The starting design is a nanobody set against a 3'-5' exonuclease from Treponema, with its loops gathered around the target's last helix and the tail beyond it.

Target sequence: MKVLWCDTETTGLKPENSGAFQVAMLFKHGMDKTKVWQRLFFLNPLDEEKGILYHEEAYETHGVKKETIEGYAKAAEVMPKIASFFLEYGKGFTDEGKFEKMYFAGYNPLFDWQHLDELFKRYTEYKMSDFFEPKLLDVLEQVKRATAMGKLNTVNKKLTTVCKSLEIPLVNAHDAMGDIEATRELAIRLQRIGVPLVL

Starting nanobody: QVKLEESGGGLVQAGGSLRLSCAASGSIDDLQFIGWFRQAPGKEREFVADINLEDDSTYYADSVKGRFTIYRDNYKNTVYLQMNSLKPEDTAVYYCNAQILFSTESYWGQGTQVTVSS

In silico complex, binder last:
Amino acid sequence: MKVLWCDTETTGLKPENSGAFQVAMLFKHGMDKTKVWQRLFFLNPLDEEKGILYHEEAYETHGVKKETIEGYAKAAEVMPKIASFFLEYGKGFTDEGKFEKMYFAGYNPLFDWQHLDELFKRYTEYKMSDFFEPKLLDVLEQVKRATAMGKLNTVNKKLTTVCKSLEIPLVNAHDAMGDIEATRELAIRLQRIGVPLVL
Amino acid sequence: QVKLEESGGGLVQAGGSLRLSCAASGSIDDLQFIGWFRQAPGKEREFVADINLEDDSTYYADSVKGRFTIYRDNYKNTVYLQMNSLKPEDTAVYYCNAQILFSTESYWGQGTQVTVSS
Repeated sequence: MKVLWCDTETTGLKPENSGAFQVAMLFKHGMDKTKVWQRLFFLNPLDEEKGILYHEEAYETHGVKKETIEGYAKAAEVMPKIASFFLEYGKGFTDEGKFEKMYFAGYNPLFDWQHLDELFKRYTEYKMSDFFEPKLLDVLEQVKRATAMGKLNTVNKKLTTVCKSLEIPLVNAHDAMGDIEATRELAIRLQRIGVPLVL
Repeated sequence: QVKLEESGGGLVQAGGSLRLSCAASGSIDDLQFIGWFRQAPGKEREFVADINLEDDSTYYADSVKGRFTIYRDNYKNTVYLQMNSLKPEDTAVYYCNAQILFSTESYWGQGTQVTVSS
């Protein structure tokens, strides 16, 4: 089972009228501490003709100005590179490996899936289901189960709140790589106390 | 395919010590935890301790905390359970268990008997 951790920062909440401008990806598995793959992509998803806009509410979440995003490489240039990365990861980064679909993991990962799926469909020949199994590995659902089992009690289910309650370090908010590392650590902590991510 | 081979069980007097070993072989690159469960006659299998292979952090059941120590030898893919200050209630079959993180797959050894006489 190959698991890819992903988190995005986006220009809005709805994938049909916004886009991901930061994509963090992490593979970190098992005993071999040298098998860590990390990638961070910055891209400009904005396209007024297609109605892909910067929604002002997004600034309050991530603090990144529209002008900064407009300076990134265009999504048409970046999305094929992300597709190549997914193809290589599906083969285990070897020329001899056979491609196998991966599992997409994160904190409410449907959000990230939907934004990436729109970008792949717009700018590549691919869609997310070409790379990933449809079963999402959702740490927010794991947190809900832990709460229902009485193993977690927090005022809300925001990643920062849950991580604080478990003393999991969360590096600066609005850094997609930091959020994904904290999400993975949270999933590990919950599994260790009897709340598995995969049922 | 992961194979777990336990050893080190036996008979010991109360207050004594034993060291269990679990050697892992096969497709071990995806393992996240190796640890121990135990089952006394007529009881359900219970967690004892594990070690996280990523960072060597350990976790213990309350009943063994302070008496048992789990550690590993990185070169041999072997996990050890040092059991000190043993009590009659520690009498059980001890099973090595290996877990792949984010999978329903879990691997079990055949078990090793630990008997603590009063």

The binder's Phe33, Asp50, Ser57 and Tyr59 surround target Arg192, while its Phe102 reaches a hydrophobic patch formed by target Val3, Trp5, Ala187 and Leu197. Numbering runs sequentially along each chain, with no antibody scheme. All interfaces here are computer models, and the binding effects are predicted from them, not measured.

The first mutant changes binder Asp55 to His, removing an acid that sits near the like-charged target Glu185. Assessed against the target, it gives a predicted loss in affinity. The complex cannot be modelled reliably, so why removing an apparent repulsion hurts is unexplained.

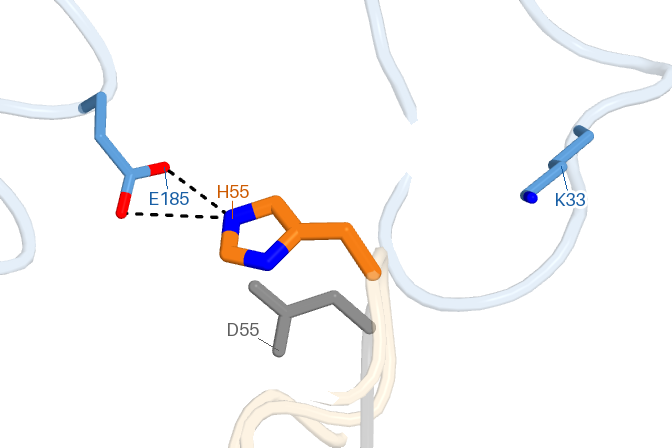
Asp55 to His near target Lys33 and Glu185, with the old side chain gray, the new one orange and target residues blue. These views use one predicted model apiece and draw its polar contacts as dashes; the description keeps to bonds found in a majority of the models.

Next is Asp29 to Lys in CDR1, where the binder's backbone hydrogen-bonds to that of target Met31. In the model, this appears to leave the binder worse at binding. No dependable placement emerges, and a backbone contact alone does not explain a side-chain preference.

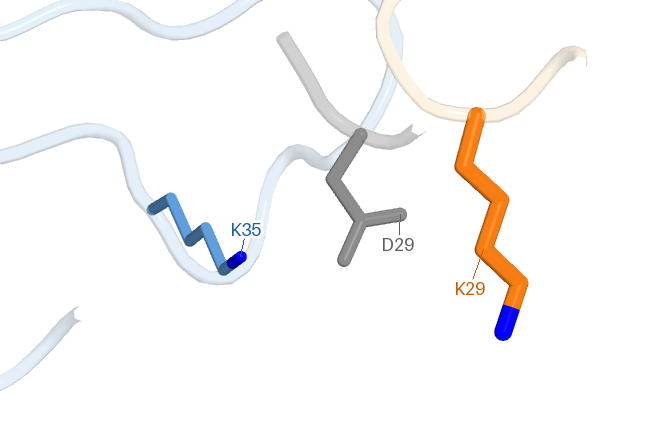
Asp29 to Lys, with target Lys35.

Asp50 to Tyr replaces a CDR2 salt bridge partner of target Arg192. My read of the prediction is a probable loss in affinity. The new arrangement is uncertain, but a bulky neutral ring presumably cannot stand in for the charge pair.

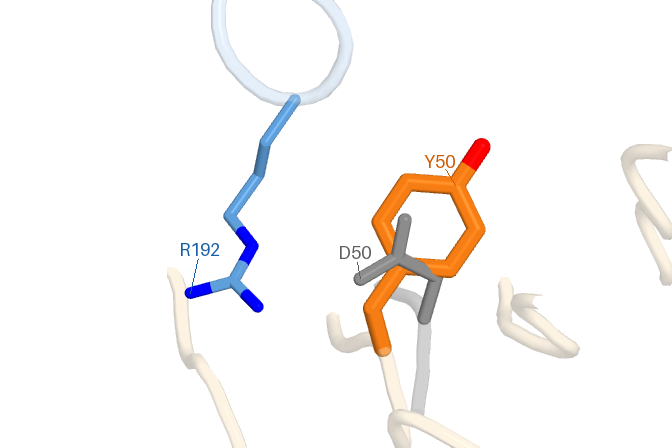
Asp50 to Tyr, with target Arg192.

Glu54 to Ser shortens a CDR2 side chain that forms salt bridges with target Lys28 and Arg184. The mutant's predicted engagement likely fades. Its position is unresolved, though losing the acid between these basic residues is a plausible cause.

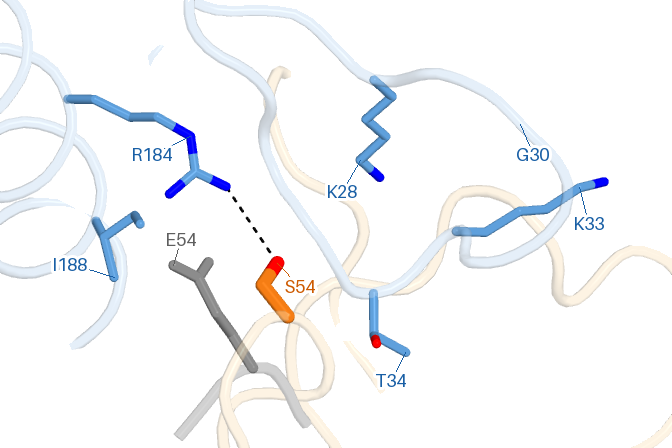
Glu54 to Ser, with target residues including Lys28 and Arg184.

Binder Ile51, which only grazes target Arg192, changes to Thr. With this change, engagement is expected to be preserved. Threonine is just as peripheral, which probably explains the indifference, and the starting design remains the current lead.

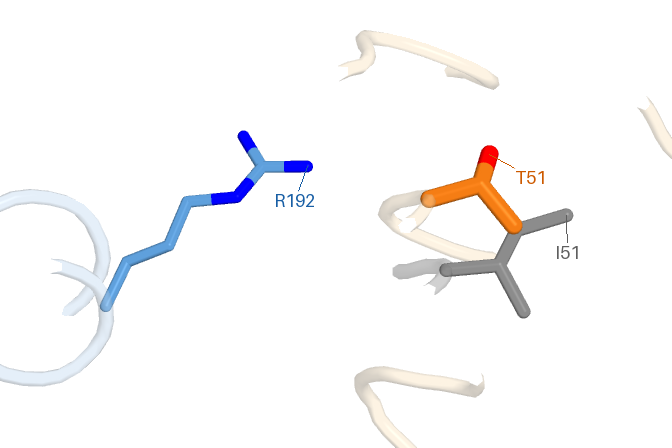
Ile51 to Thr, beside target Arg192.

Thr104 to Trp enlarges a CDR3 residue lying against target Val198 and Leu199. In predicted binding, it is neither a gain nor a loss. Tryptophan keeps those neighbours, reaches target Pro196 and hydrogen-bonds to the Val198 backbone. Extra contact with the tail apparently buys little, and the change is not kept.

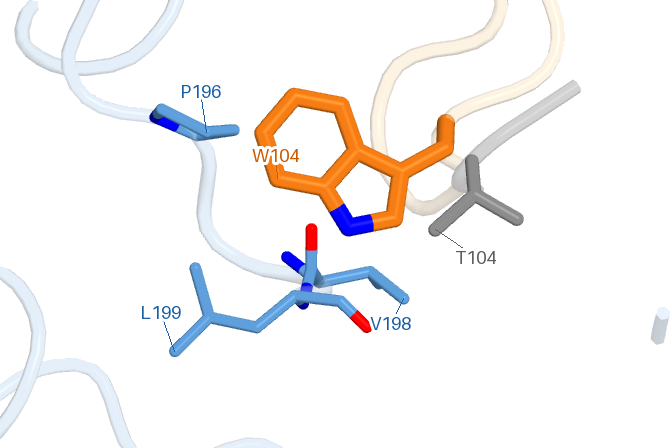
Thr104 to Trp, with target Pro196, Val198 and Leu199.

A double mutant combines Glu54 to Ser with Asp55 to Asn, neutralizing both the acid paired with target Lys28 and Arg184 and the one near target Glu185. The computed result is a loss in affinity. There is no trustworthy structure, but relieving the repulsion seems not to compensate for the missing salt bridges.

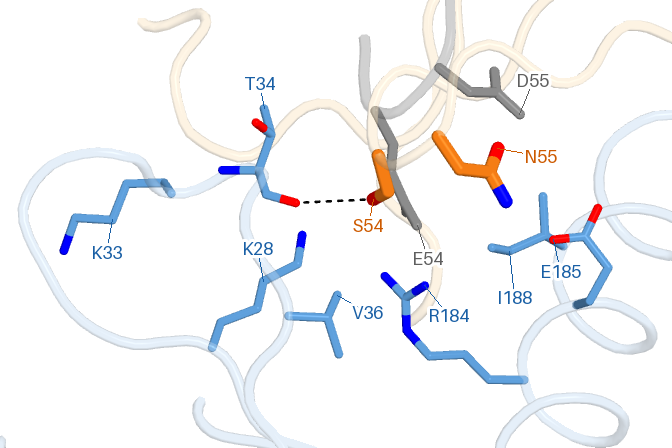
Glu54 to Ser and Asp55 to Asn, with target residues including Lys28, Arg184 and Glu185.

Ser57 to Asp alters a CDR2 residue that hydrogen-bonds to target Arg192 through both backbone and side chain. The modelled binder appears better at binding, and this becomes the current lead. The backbone bond stays while the side chain now forms a salt bridge, the likely source of the gain. Elsewhere, binder Gln32 meets target Ile188, binder Gln99 hydrogen-bonds to target Gln191, and binder Phe102 reaches target Met1.

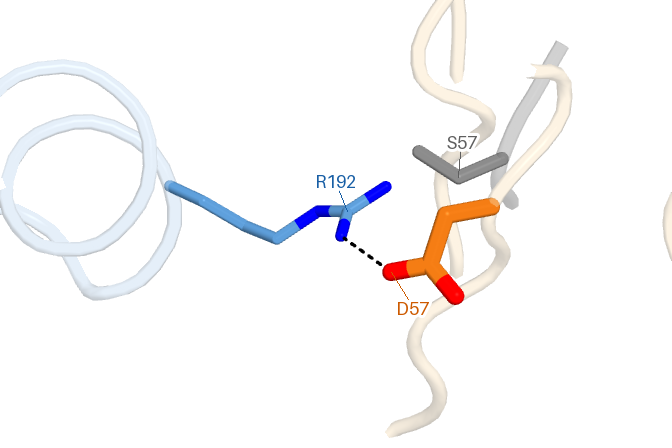
Ser57 to Asp, with target Arg192.

On that background, Phe33 to Tyr adds a hydroxyl to the CDR1 ring resting against target Ile188 and Arg192. I read the prediction as a probable large loss in affinity. The binder cannot be placed with confidence; perhaps this spot lacks room or a polar partner for the hydroxyl.

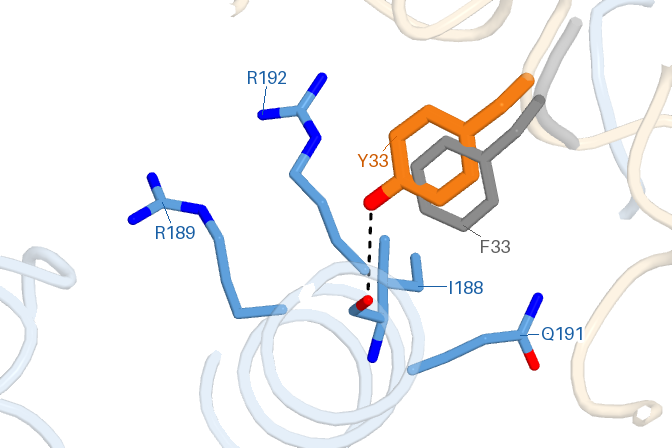
Phe33 to Tyr, with target Ile188, Arg189, Gln191 and Arg192.

Asp30 to Tyr comes together with Asp57 to Glu. In the current lead, Asp30 hydrogen-bonds to target His29, and Asp57 holds target Arg192 by a backbone bond and a salt bridge. Predicted engagement likely fades sharply. Without a reliable structure or separate mutants, I cannot tell whether the new ring, the longer acid or both are responsible.

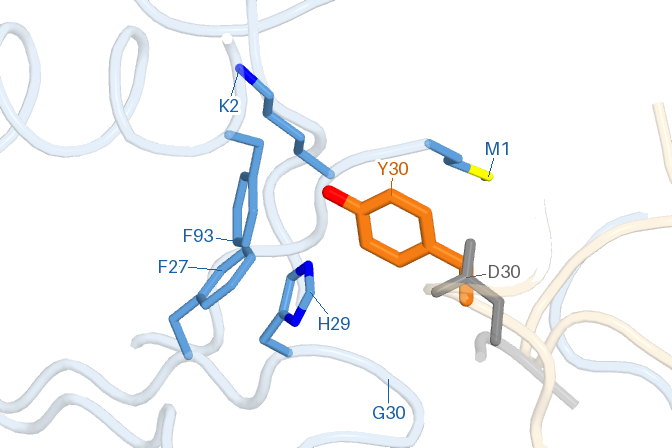
Asp30 to Tyr, with target residues including Phe27, His29 and Phe93.

Another pair is Leu31 to Phe and Leu101 to Val. The binder's Leu31 brushes target Met31, while its Leu101 lies against target Ile188 and Gln191. With both changes, modelled engagement will likely be preserved, and neither is kept. Phe31 stays marginal and Val101 scarcely reaches Gln191. Neighbours may compensate: binder Phe33 gains contact with Gln191 and binder Phe102 with Ile188, although binder Gln99 loses its bond to Gln191.

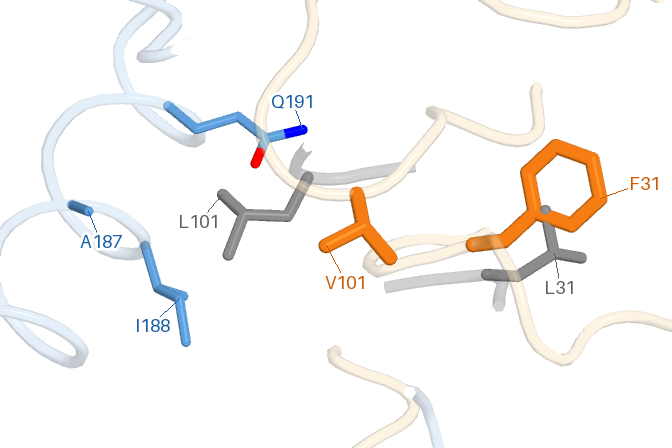
Leu101 to Val and Leu31 to Phe, with target Ala187, Ile188 and Gln191.

Leu101 to Phe puts a ring at that same CDR3 position against target Ile188 and Gln191. For predicted binding, it is a step backward from the current lead. The geometry is uncertain, but since valine seems tolerated, I suspect crowding against the helix.

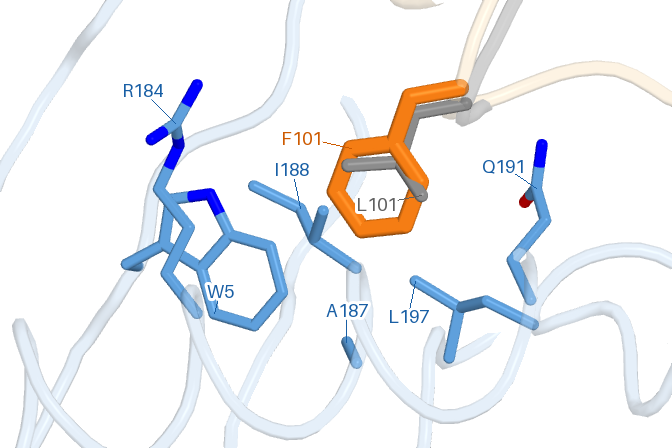
Leu101 to Phe, with target residues including Trp5, Ile188 and Gln191.

Asn52 to Tyr changes a CDR2 residue in glancing contact with target Ile188 and Arg192. Evaluated against the target, it shows a large predicted loss in affinity. No convincing complex results, possibly because tyrosine needs more space than this position offers.

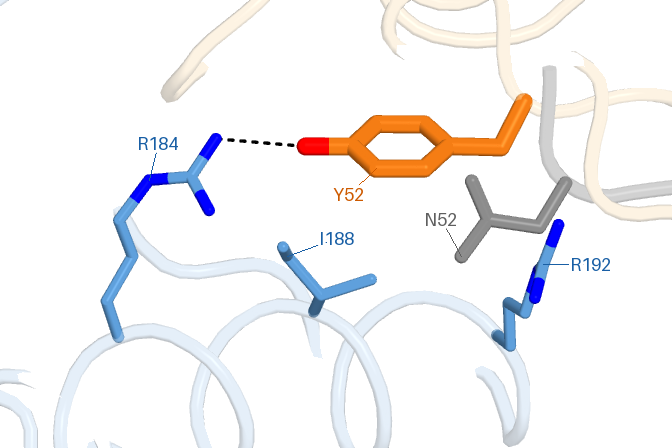
Asn52 to Tyr, with target Arg184, Ile188 and Arg192.

Binder Thr58, at the fringe of target Arg192, changes to His. In the model, the binder appears far worse at binding. Its placement is unreliable, and threonine's slight contact does not account for so large an effect.

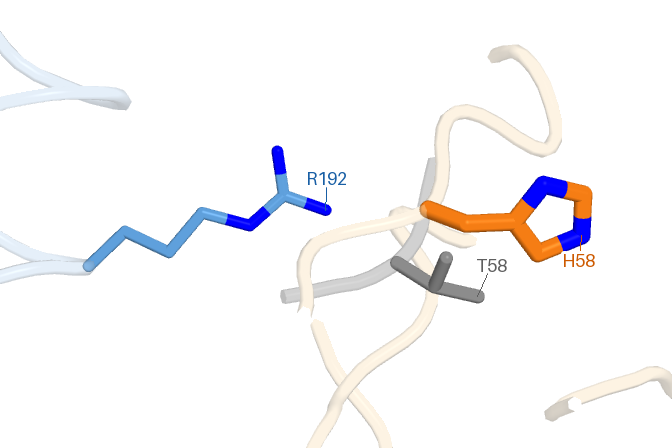
Thr58 to His, beside target Arg192.

Tyr59 to Leu replaces a CDR2 ring lying across target Arg192 and Ile193. My read of the model is a probable large gain in affinity, making this the current lead, with Asp57 retained. Leucine sits against target Arg189 and Arg192, and the binder shifts. Its framework Phe37 now meets target Ile193 and Gly194, and its Gln32 moves from target Ile188 to Met31. Binder Leu53 leaves Met31, and binder Glu54 loses its salt bridge to target Lys28. The smaller side chain may let the framework settle onto the end of the helix.

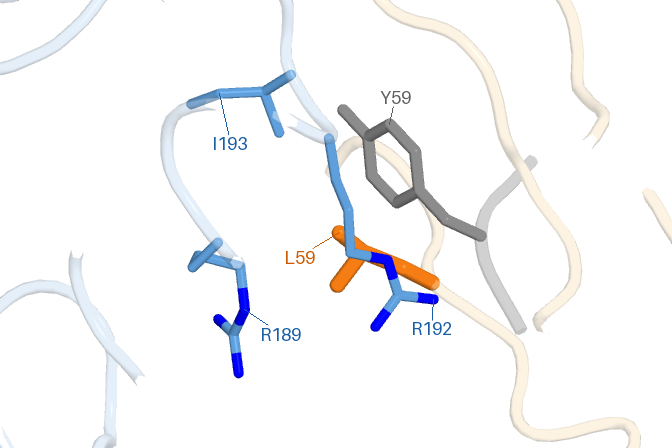
Tyr59 to Leu, with target Arg189, Arg192 and Ile193.

Phe102 to Glu changes the CDR3 ring now nestled among target Trp5, Arg184, Ala187, Ile188 and Leu197, its backbone bonded to target Gln191. Computed engagement likely weakens. Glutamate touches target Val3 and Trp5, hydrogen-bonds to Trp5 and forms a salt bridge with Arg184, while binder Gln32 and Glu54 lose contact with target Met31. The new polar bonds probably cannot repay the cost of stripping water from a charge and giving up the ring's hydrophobic fit.

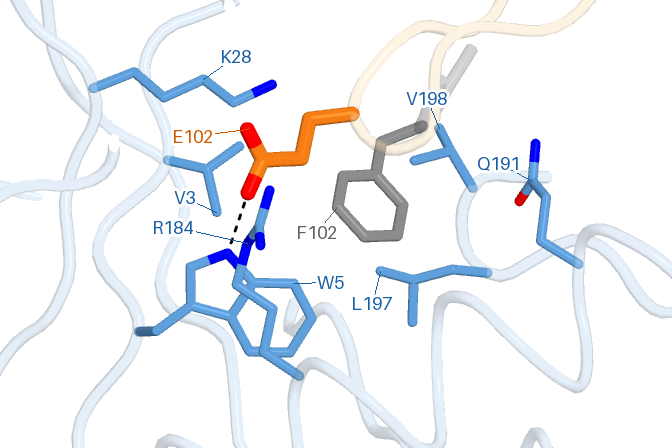
Phe102 to Glu, with target residues including Val3, Trp5 and Arg184.

Glu54 to Asp is paired with Ser106 to Asn. In the current lead, Glu54 leans on target Met31, and Ser106 in CDR3 has no persistent target contact. In predicted binding, the pair is an improvement, and both are kept. Asp54 still meets Met31 and Asn106 finds no steady partner, so the contacts neither explain the gain nor assign it to one change.

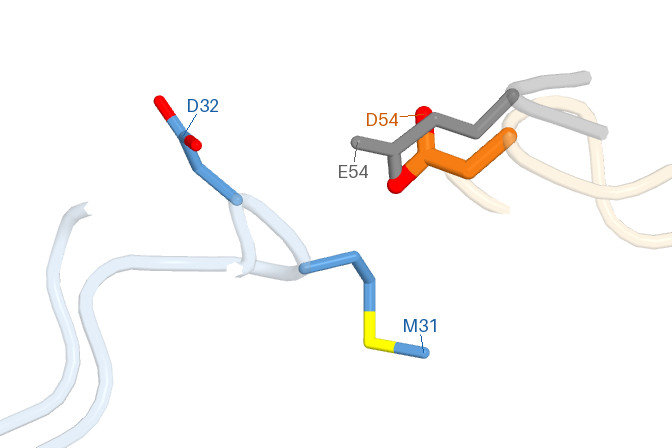
Glu54 to Asp, with target Met31 and Asp32.

The best design overall carries Glu54 to Asp, Ser57 to Asp, Tyr59 to Leu and Ser106 to Asn. Its interface is confidently modelled, and it is predicted to bind far better than the start.

Final nanobody: QVKLEESGGGLVQAGGSLRLSCAASGSIDDLQFIGWFRQAPGKEREFVADINLDDDDTLYADSVKGRFTIYRDNYKNTVYLQMNSLKPEDTAVYYCNAQILFSTENYWGQGTQVTVSS

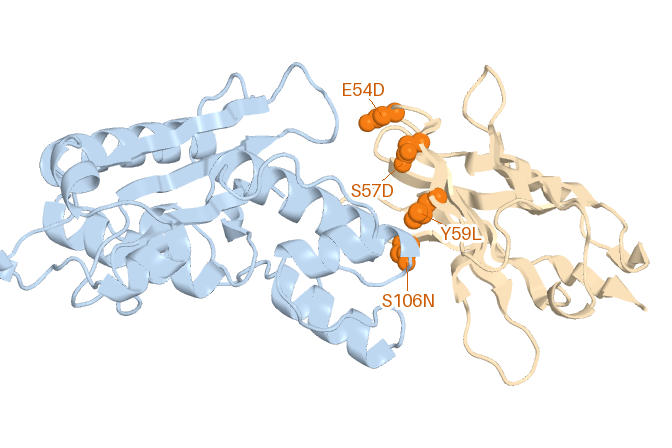
The whole final complex, with the target pale blue, the binder pale orange and side chains that differ from the start as orange spheres.

The predictions favor a binder built around target Arg192, with aspartates at binder positions 50 and 57 to pair with its charge, and Phe33 and Leu59 alongside. The binder's framework Phe37 and Phe47 cover the helix end around target Ile193. In CDR3, the models favor Phe102 in the hydrophobic patch by target Trp5 and Leu197, with a modest aliphatic residue at 101, while binder Gln99 and the backbones of Ile100 and Phe102 hydrogen-bond to target Gln191. Acids at binder positions 54 and 55 also seem worth keeping, though the final contacts do not show why.

The predictions argue against removing the binder's acids, adding a hydroxyl at 33, putting a charge at 102, or introducing rings at 52, 58 or 101. Extra bulk against the target's tail at binder position 104 brings no predicted benefit.